# Fitting a minibinder to a DUF2190 family protein

How can a helical binder satisfy a surface of strands and loops that mixes greasy side chains with hydroxyls and backbone amides? Covering nonpolar atoms is generally favorable, but polar groups that lose their water need new partners. That is the problem posed by this site on a DUF2190 family protein from unclassified Caudoviricetes.

Target sequence: MAKNLVYPRAEHISVPSPADVKSGDPVVVGTNDAGYAGVAIIDAANSYPVTLDLVGSWLIPVKEKVNAGQRVNVGTDGKLTTGAGKKWGVALEGSAAPGADAHVKPLGAF

Starting minibinder, 65 residues: GEEYGEEPSEYSYETLVLLQKASYKIAEAYGIEDPAIVLKLLRFMRRNYRGLTAESVREFLRPFL

Computed backbone of the complex, before any changes:
């Protein structure tokens, strides 16, 4: 048995938090072009451990109304947007209105 | 045994939240301020959840104190 396994299946990983985050926040670790995206399942201070879900689907507000399959990013304000930001994930379904919860899924590693 | 061959497919969200909150409280109790050590503690606790005791945590942390 390999002894260097850390998180089996890596569906939930604990890593240094890239910012102060709250439970339910979309989070990107890395850059716009190379990183991974998940959702914080607990509050964490910058640099301290955060546990991220990398695979689930979530209800998270998106600034704009979205359609199924539409890309969403984390803007500089830490919120999901279809505009400029760090790659984060996709909408799984259309949303009701701008600012409404959207059913979204993070990309995981990209 | 508790080697990697007996891992659950996943912990519940409640268990993962508990473990991370506990890692923060344990670090505070031992006066550990280095975030990297807190992460090592959380990793140890996730890998050894079924066997965690106050003694096993103290023994794990001893090199860092």
């Amino acid at each position: 048995m390999a002894k260097n396994l850390v998180y089996p299946r890596a569906e939930h990983i604990s890593v240094p938090s890239p910012a102060d985050v709250k439970s339910g926040d979309p989070v990107v670790v890395g850059t716009n072009d190379a990183g991974y995206a998940g959702v914080a399942i607990i509050d964490a201070a910058n640099s301290y451990p955060v546990t991220l879900d990398l695979v689930g689907s979530w209800l998270i507000p998106v600034k704009e109304k979205v359609n199924a399959g539409q890309r969403v990013n984390v803007g500089t304000d830490g919120k999901l947007t279809t505009g400029a930001g760090k790659k984060w994930g996709v909408a799984l379904e259309g949303s009701a209105a701008p600012g409404a919860d959207a059913h979204v899924k993070p990309l995981g590693a990209f | 045994g508790e080697e990697y061959g007996e891992e659950p497919s996943e912990y519940s969200y409640e268990t993962l939240v508990l473990l991370q909150k506990a890692s923060y409280k344990i670090a505070e109790a031992y006066g550990i301020e280095d975030p990297a050590i807190v992460l090592k503690l959380l990793r140890f606790m996730r890998r050894n959840y079924r066997g965690l005791t106050a003694e096993s945590v103290r023994e794990f942390l001893r090199p860092f104190l």

Every structure and outcome here is a prediction, and none comes from measurement. Each design is made from, and compared with, the best one so far, called the incumbent.

## Design 1: Gln20Leu and Glu33Tyr

What follows from putting leucine in helix 1 and tyrosine in the loop after it?

Result: The design ranks far lower, with no reliable binding pose. Binder Gln20 originally hydrogen-bonds to target Thr51 and the backbone of Pro49 and Thr51, which leucine's side chain cannot do. Binder Glu33 bonds to target Tyr48 through its backbone, so Gln20Leu is the likelier cause, though neither change is isolated.

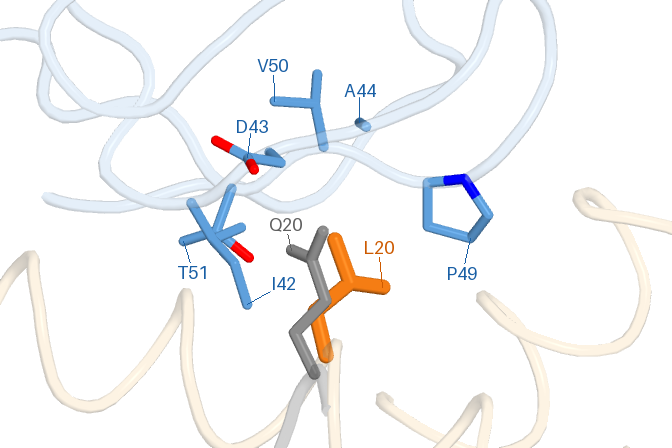
Gln20Leu overlaid on the earlier pose, with the old side chain gray, the new one orange and target residues, including Pro49 and Thr51, blue. Dashes in these pictures mark polar contacts in a single prediction; a bond that most other predictions lack is treated as absent in the text.

## Design 2: Leu42Trp

How does tryptophan fare at this position in helix 2?

Result: The modelled interface deteriorates sharply. Binder Leu42 rests against target Ser14, whereas the variant cannot be placed with confidence. The indole is probably too large for the space.

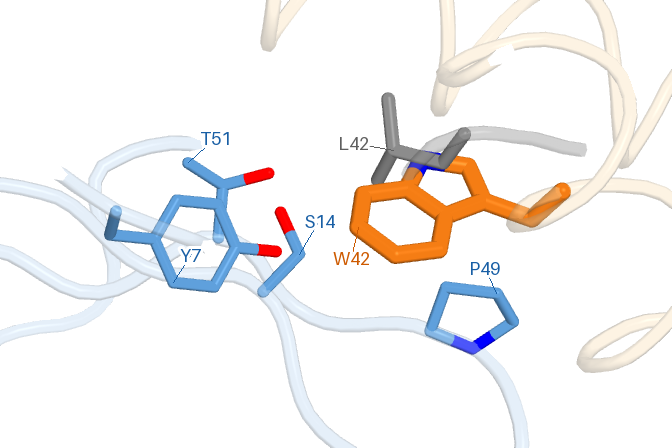
Leu42Trp near target Ser14 and Pro49.

## Design 3: Gln20Trp and Leu42Ile

What happens when tryptophan in helix 1 accompanies isoleucine in helix 2?

Result: Computed binding goes down steeply, and the pose becomes uncertain. Tryptophan is unlikely to reproduce glutamine's bonds to target Pro49 and Thr51, while isoleucine's branching may alter the fit at target Ser14. Either could be responsible.

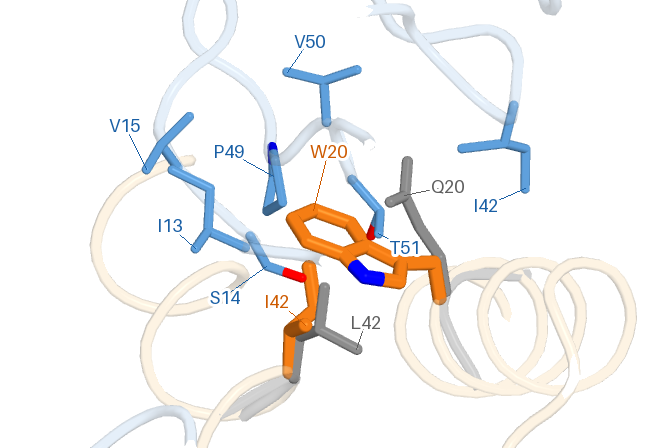
Gln20Trp and Leu42Ile overlaid on the earlier pose, with target Ser14, Pro49 and Thr51.

## Design 4: Leu16Glu

Does a carboxylate suit this part of helix 1?

Result: The design is far inferior by the score, and no dependable complex emerges. Binder Leu16 lies against target His12 and Ile41, so glutamate plausibly pays for burying a charge where a hydrocarbon fits.

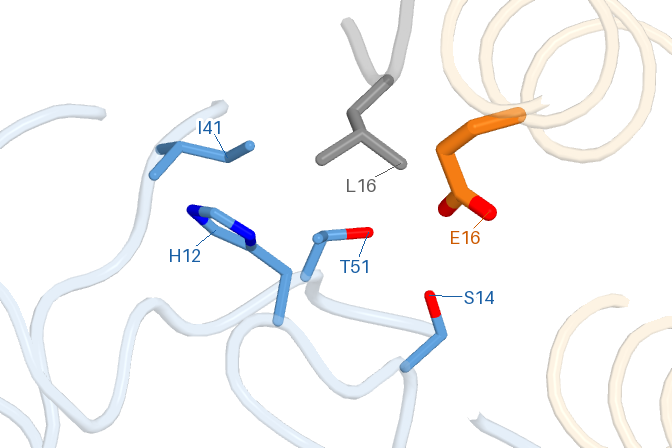
Leu16Glu overlaid on the earlier pose, with target His12 and Ile41.

## Design 5: Gln20Tyr

Can tyrosine stand in for glutamine?

Result: This change alone is expected to reduce affinity greatly, leaving no trustworthy pose. A hydroxyl on a rigid ring probably cannot reach target Pro49 and Thr51 as the slim, flexible amide does.

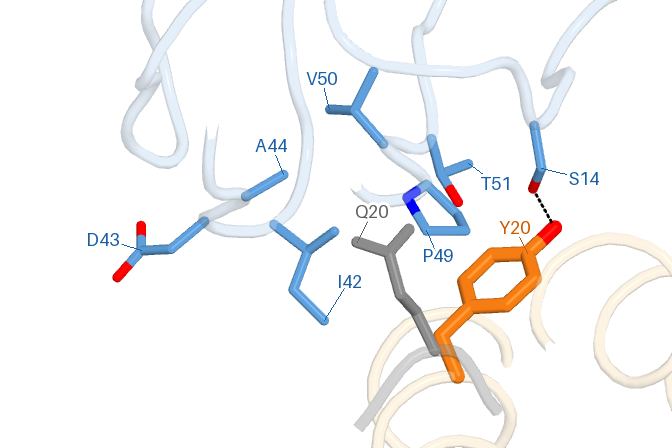
Gln20Tyr near target Pro49, Val50 and Thr51.

## Design 6: Lys21Tyr

What does tyrosine do one position farther along?

Result: The ranking is about the same, and the starting design stays. Lysine's contact with target Ile42 dwindles to a graze. Binder Gln20 gains a bond to the target's Asp43 backbone and binder Tyr24 meets target Tyr48, without net benefit.

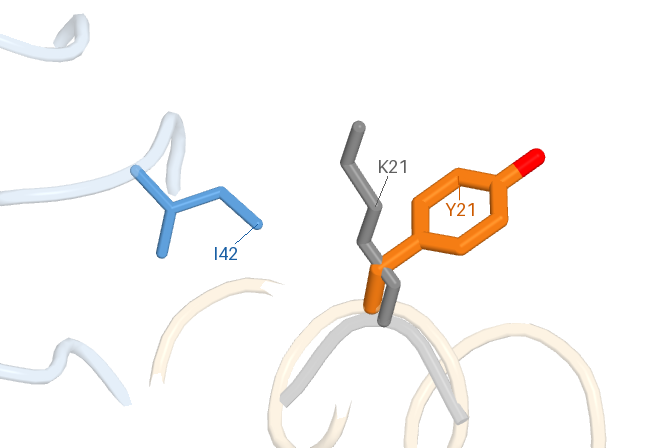
Lys21Tyr beside target Ile42.

## Design 7: Leu39Asn

How does a small amide compare with leucine in helix 2?

Result: The modelled interface improves, making this the incumbent. Leucine touches target Ser14, Val15, Pro16 and Pro49; asparagine keeps the prolines and hydrogen-bonds to the target's Ser47 backbone.

Satisfying that backbone may explain the gain, but the pose also shifts. Binder Tyr11 reaches target Pro8, and binder Leu16 reaches target Tyr7 and Thr51. Meanwhile binder Gln20 leaves target Ile42, and binder Arg46 loses its bonds to target His12 and Ser14.

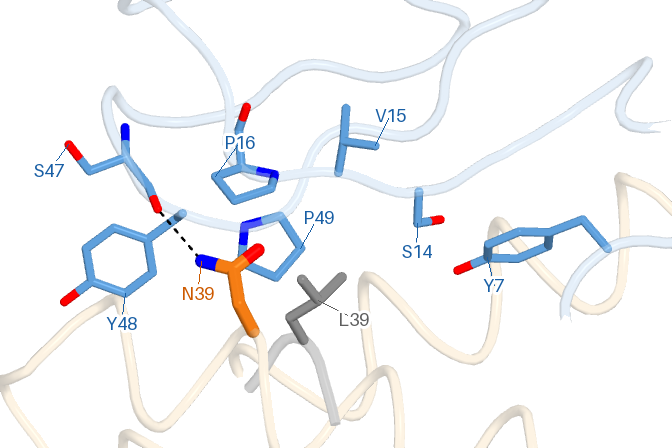
Leu39Asn near target Pro16, Ser47 and Pro49.

## Design 8: Tyr24His and Met45Leu

What comes of a smaller ring in helix 1 with leucine in helix 2?

Result: Computed binding goes down markedly. Histidine still touches target Tyr48 but loses tyrosine's packing against Pro49 and its bonds to the target backbone at Ala45 and Pro49. Binder Arg47 also loses its bond to the target's Lys3 backbone. Binder position 45 has no lasting contact either way, which suggests, without proving, that histidine's shorter reach is responsible.

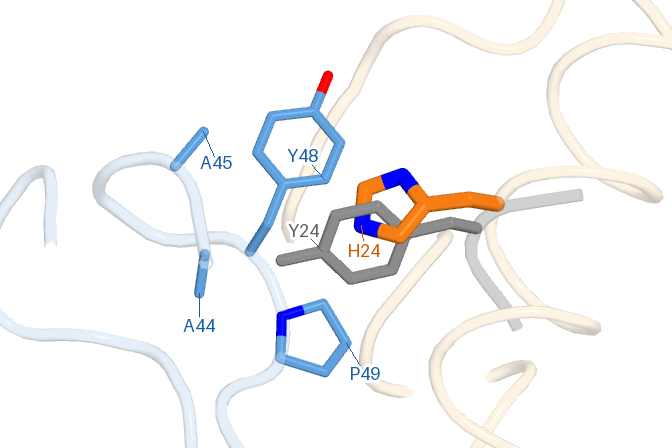
Tyr24His near target Ala45, Tyr48 and Pro49.

## Design 9: Tyr13Met

Can a flexible thioether replace a ring early in helix 1?

Result: The design ranks higher and becomes the incumbent, with Leu39Asn retained. Methionine touches target His12 and Ile41 just as tyrosine does, while binder Val17 and Gln20 gain contact with target Ile42. Its flexibility may let the helix settle more snugly.

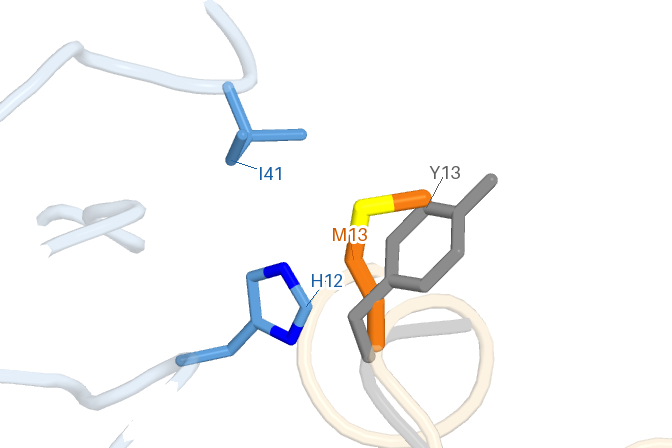
Tyr13Met beside target His12 and Ile41.

## Design 10: Gln20Arg

How does arginine, another hydrogen-bonding residue, compare with glutamine?

Result: It is far inferior by the score, and the binder's placement becomes unreliable. In the incumbent, Gln20 bonds to target Thr51 and the backbone of Asp43, Pro49 and Thr51. Arginine is longer and charged, and its side chain donates hydrogen bonds without accepting them, so it probably cannot fit this network.

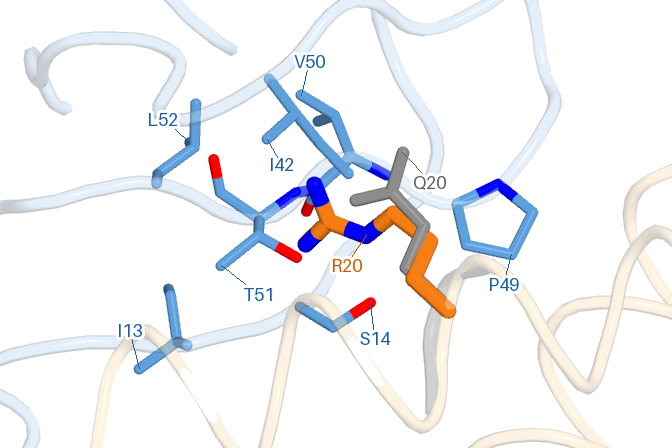
Gln20Arg overlaid on the earlier pose, with target Ile42, Pro49 and Thr51.

## Design 11: Asn39Glu

What if the new asparagine becomes a longer, acidic residue?

Result: The modelled interface deteriorates badly. Glutamate touches and hydrogen-bonds to target Ser14, but gives up Pro16, Pro49 and the Ser47 backbone. Binder Arg47 also loses its bond to target Lys3. A carboxylate lacks the amide's donor group, which may be what the target backbone needs here.

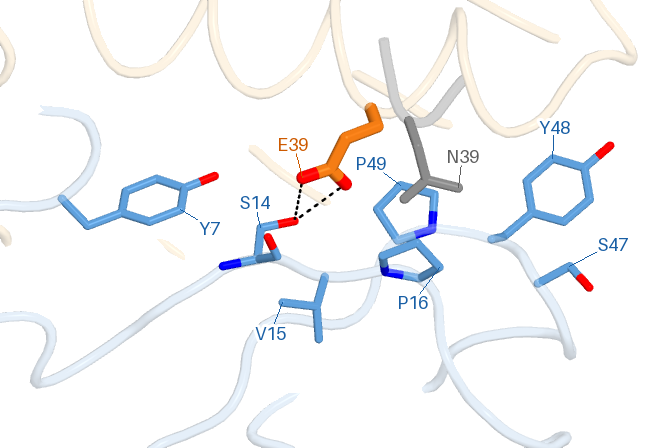
Asn39Glu near target Ser14, Pro16 and Ser47.

## Design 12: Lys21Phe

What is the effect of trading this helix 1 charge for a nonpolar ring?

Result: Computed binding holds roughly level, and the incumbent stays. Lysine's contact with target Ile42 disappears, as does the bond from binder Arg47 to target Lys3. Neither appears essential.

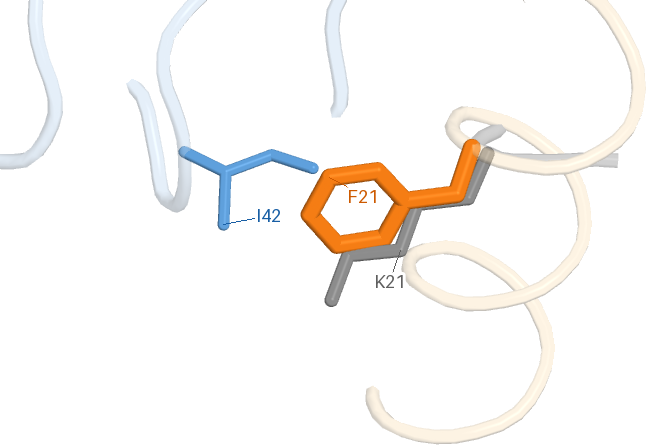
Lys21Phe with target Ile42.

## Design 13: Leu16Val and Val17Ala

What happens when neighboring side chains in helix 1 both shrink?

Result: The pair is expected to enhance affinity, and both changes join the incumbent. Binder Val16 keeps target His12 and Thr51 while releasing Tyr7, Ile13 and Ser14. Binder Ala17 touches target Ile41 as well as Ile42, although binder Lys21 leaves the latter.

In helix 2, Arg46 trades a bond to the target's Val6 backbone for renewed bonds to His12 and Ser14, and binder Arg47 bonds to the target's Leu5 backbone. Less bulk may seat both helices better, but the credit cannot be divided.

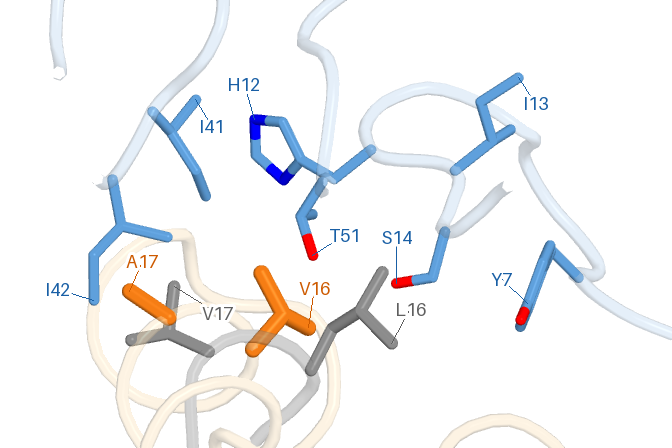
Leu16Val and Val17Ala near target His12, Ile41, Ile42 and Thr51.

## Design 14: Tyr11Ile and Ser23Pro

How does the binder respond to isoleucine in its leading loop and proline in helix 1?

Result: It ranks far lower and has no convincing pose. Binder Tyr11 normally covers target Pro8 and Arg9, while binder Ser23 only brushes target Pro49. Proline lacks a backbone NH and may distort the helix, though losing the tyrosine could contribute.

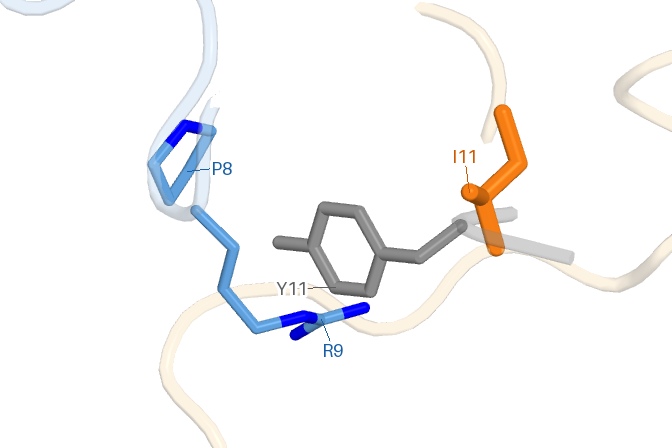
Tyr11Ile overlaid on the earlier pose, with target Pro8 and Arg9.

## Design 15: Arg43Gln and Arg46Lys

Can other polar residues replace these helix 2 arginines?

Result: Computed binding goes down sharply. Binder Gln43 loses arginine's contact with target Val6. Binder Lys46 stays against target Tyr7 but bonds to the Val6 backbone instead of His12 and Ser14. Helix 1 contacts shuffle, and binder Arg47 releases target Leu5 and Val6. Lysine probably cannot bridge partners as a guanidinium does, although either change may matter.

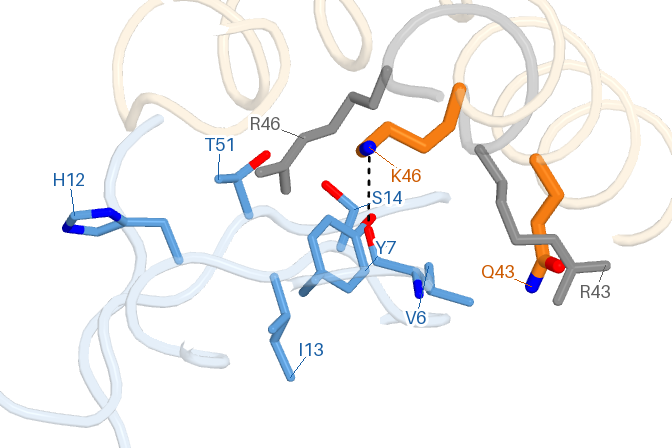
Arg43Gln and Arg46Lys near target Val6, Tyr7, His12 and Ser14.

## Design 16: Glu33Ser and Leu42Phe

What do a smaller loop residue and a ring in helix 2 do together?

Result: They are expected to reduce affinity substantially. Binder Ser33 keeps the backbone bond to target Tyr48, and binder Phe42 keeps leucine's partners, target Ser14 and Pro49, so these contacts do not explain the drop. Binder Val16, Ala17 and Gln20 lose packing against target His12, Ile41 and Pro49 respectively, perhaps because the ring displaces helix 1.

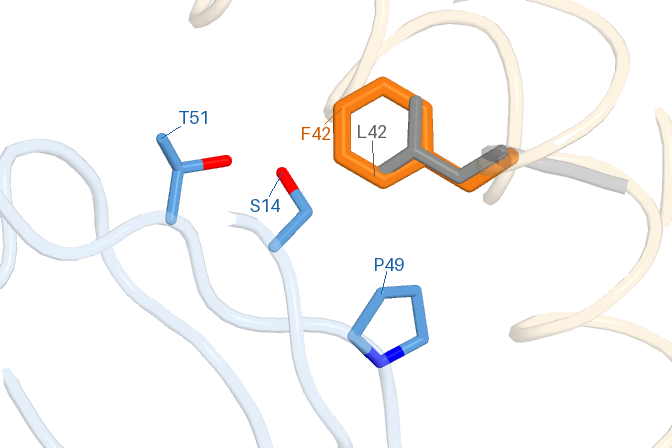
Leu42Phe near target Ser14, Pro49 and Thr51.

## Design 17: Tyr11Glu and Ala17Met

How do an acid in the leading loop and a longer helix 1 side chain fare?

Result: The design is about equal by the score and is not kept. Binder Glu11 retains target Pro8 but loses Arg9, while binder Met17 touches target Ile41 and Ile42 as alanine does. Small size therefore seems optional at position 17.

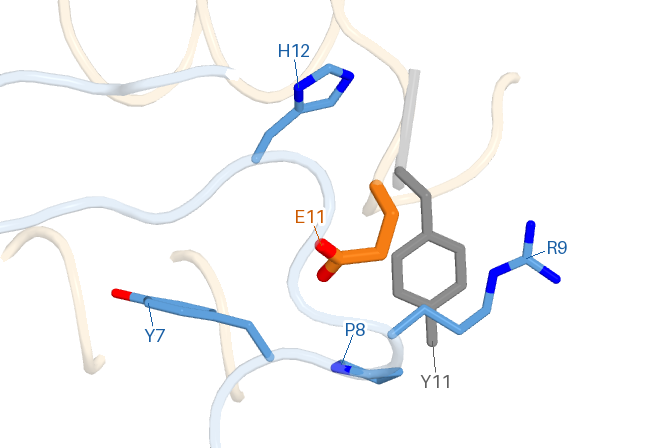
Tyr11Glu near target Pro8 and Arg9.

## Design 18: Glu33Lys

Does reversing a charge between the helices matter?

Result: The ranking hardly moves, and the incumbent remains. Both residues bond to target Tyr48 through their backbone, which probably explains the indifference to charge.

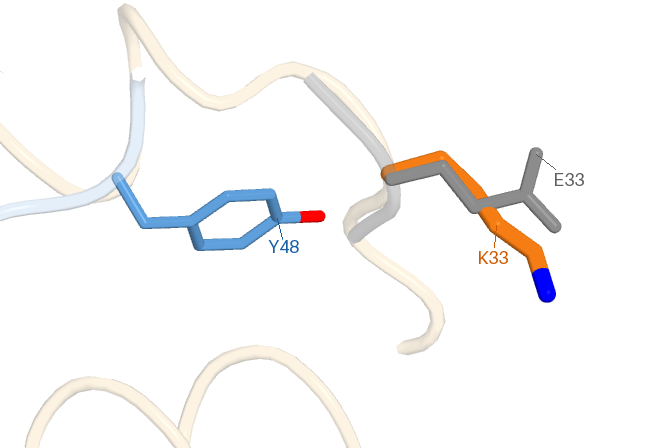
Glu33Lys beside target Tyr48.

## Design 19: Pro35Asn and Arg46Leu

What follows from an amide early in helix 2 and leucine farther along?

Result: The modelled interface deteriorates greatly. Binder Asn35 preserves proline's contacts with target Ser47 and Tyr48. Binder Leu46 still touches target Tyr7 but cannot bond to His12 or Ser14. Binder Arg47 also releases target Leu5 and Val6, and binder Ala17 leaves target Ile41. The missing arginine is the likelier cause, though it is not tested alone.

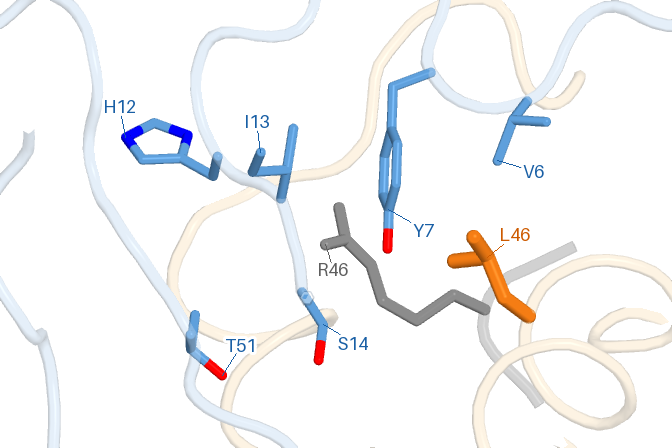
Arg46Leu near target Tyr7, His12 and Ser14.

## The final design

Design 13 is the overall best. It carries Tyr13Met, Leu16Val, Val17Ala and Leu39Asn, ranks far higher than the start, and has a confidently predicted interface.

Final sequence: GEEYGEEPSEYSMETVALLQKASYKIAEAYGIEDPAIVNKLLRFMRRNYRGLTAESVREFLRPFL

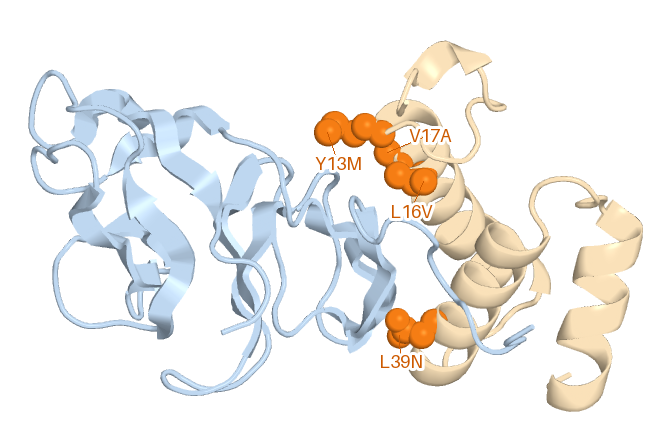
The final complex, with the target pale blue, the binder pale orange and side chains that differ from the start as orange spheres.

## What this target wants from a binder

The predictions favor polar side chains that reach the target's backbone. Glutamine is preferred at binder position 20, where every design that replaces it loses a reliable pose. Asparagine at 39, bonded to target Ser47, outranks both leucine and glutamate. Binder Tyr24, bonded to target Ala45 and Pro49, and binder Arg46, bridging target His12 and Ser14, also appear important, though that evidence comes from paired changes.

Around these anchors, the predictions favor modest nonpolar residues: methionine at binder position 13 against target His12, Ile41 and Trp58, valine at 16 together with alanine at 17, and leucine at 42. Binder positions 21 and 33 tolerate the single changes tried, and 11 and 17 tolerate a joint one.

The predictions argue against acids at binder positions 16 and 39, bulky replacements at 20, and probably aromatic rings at 42 and proline within helix 1.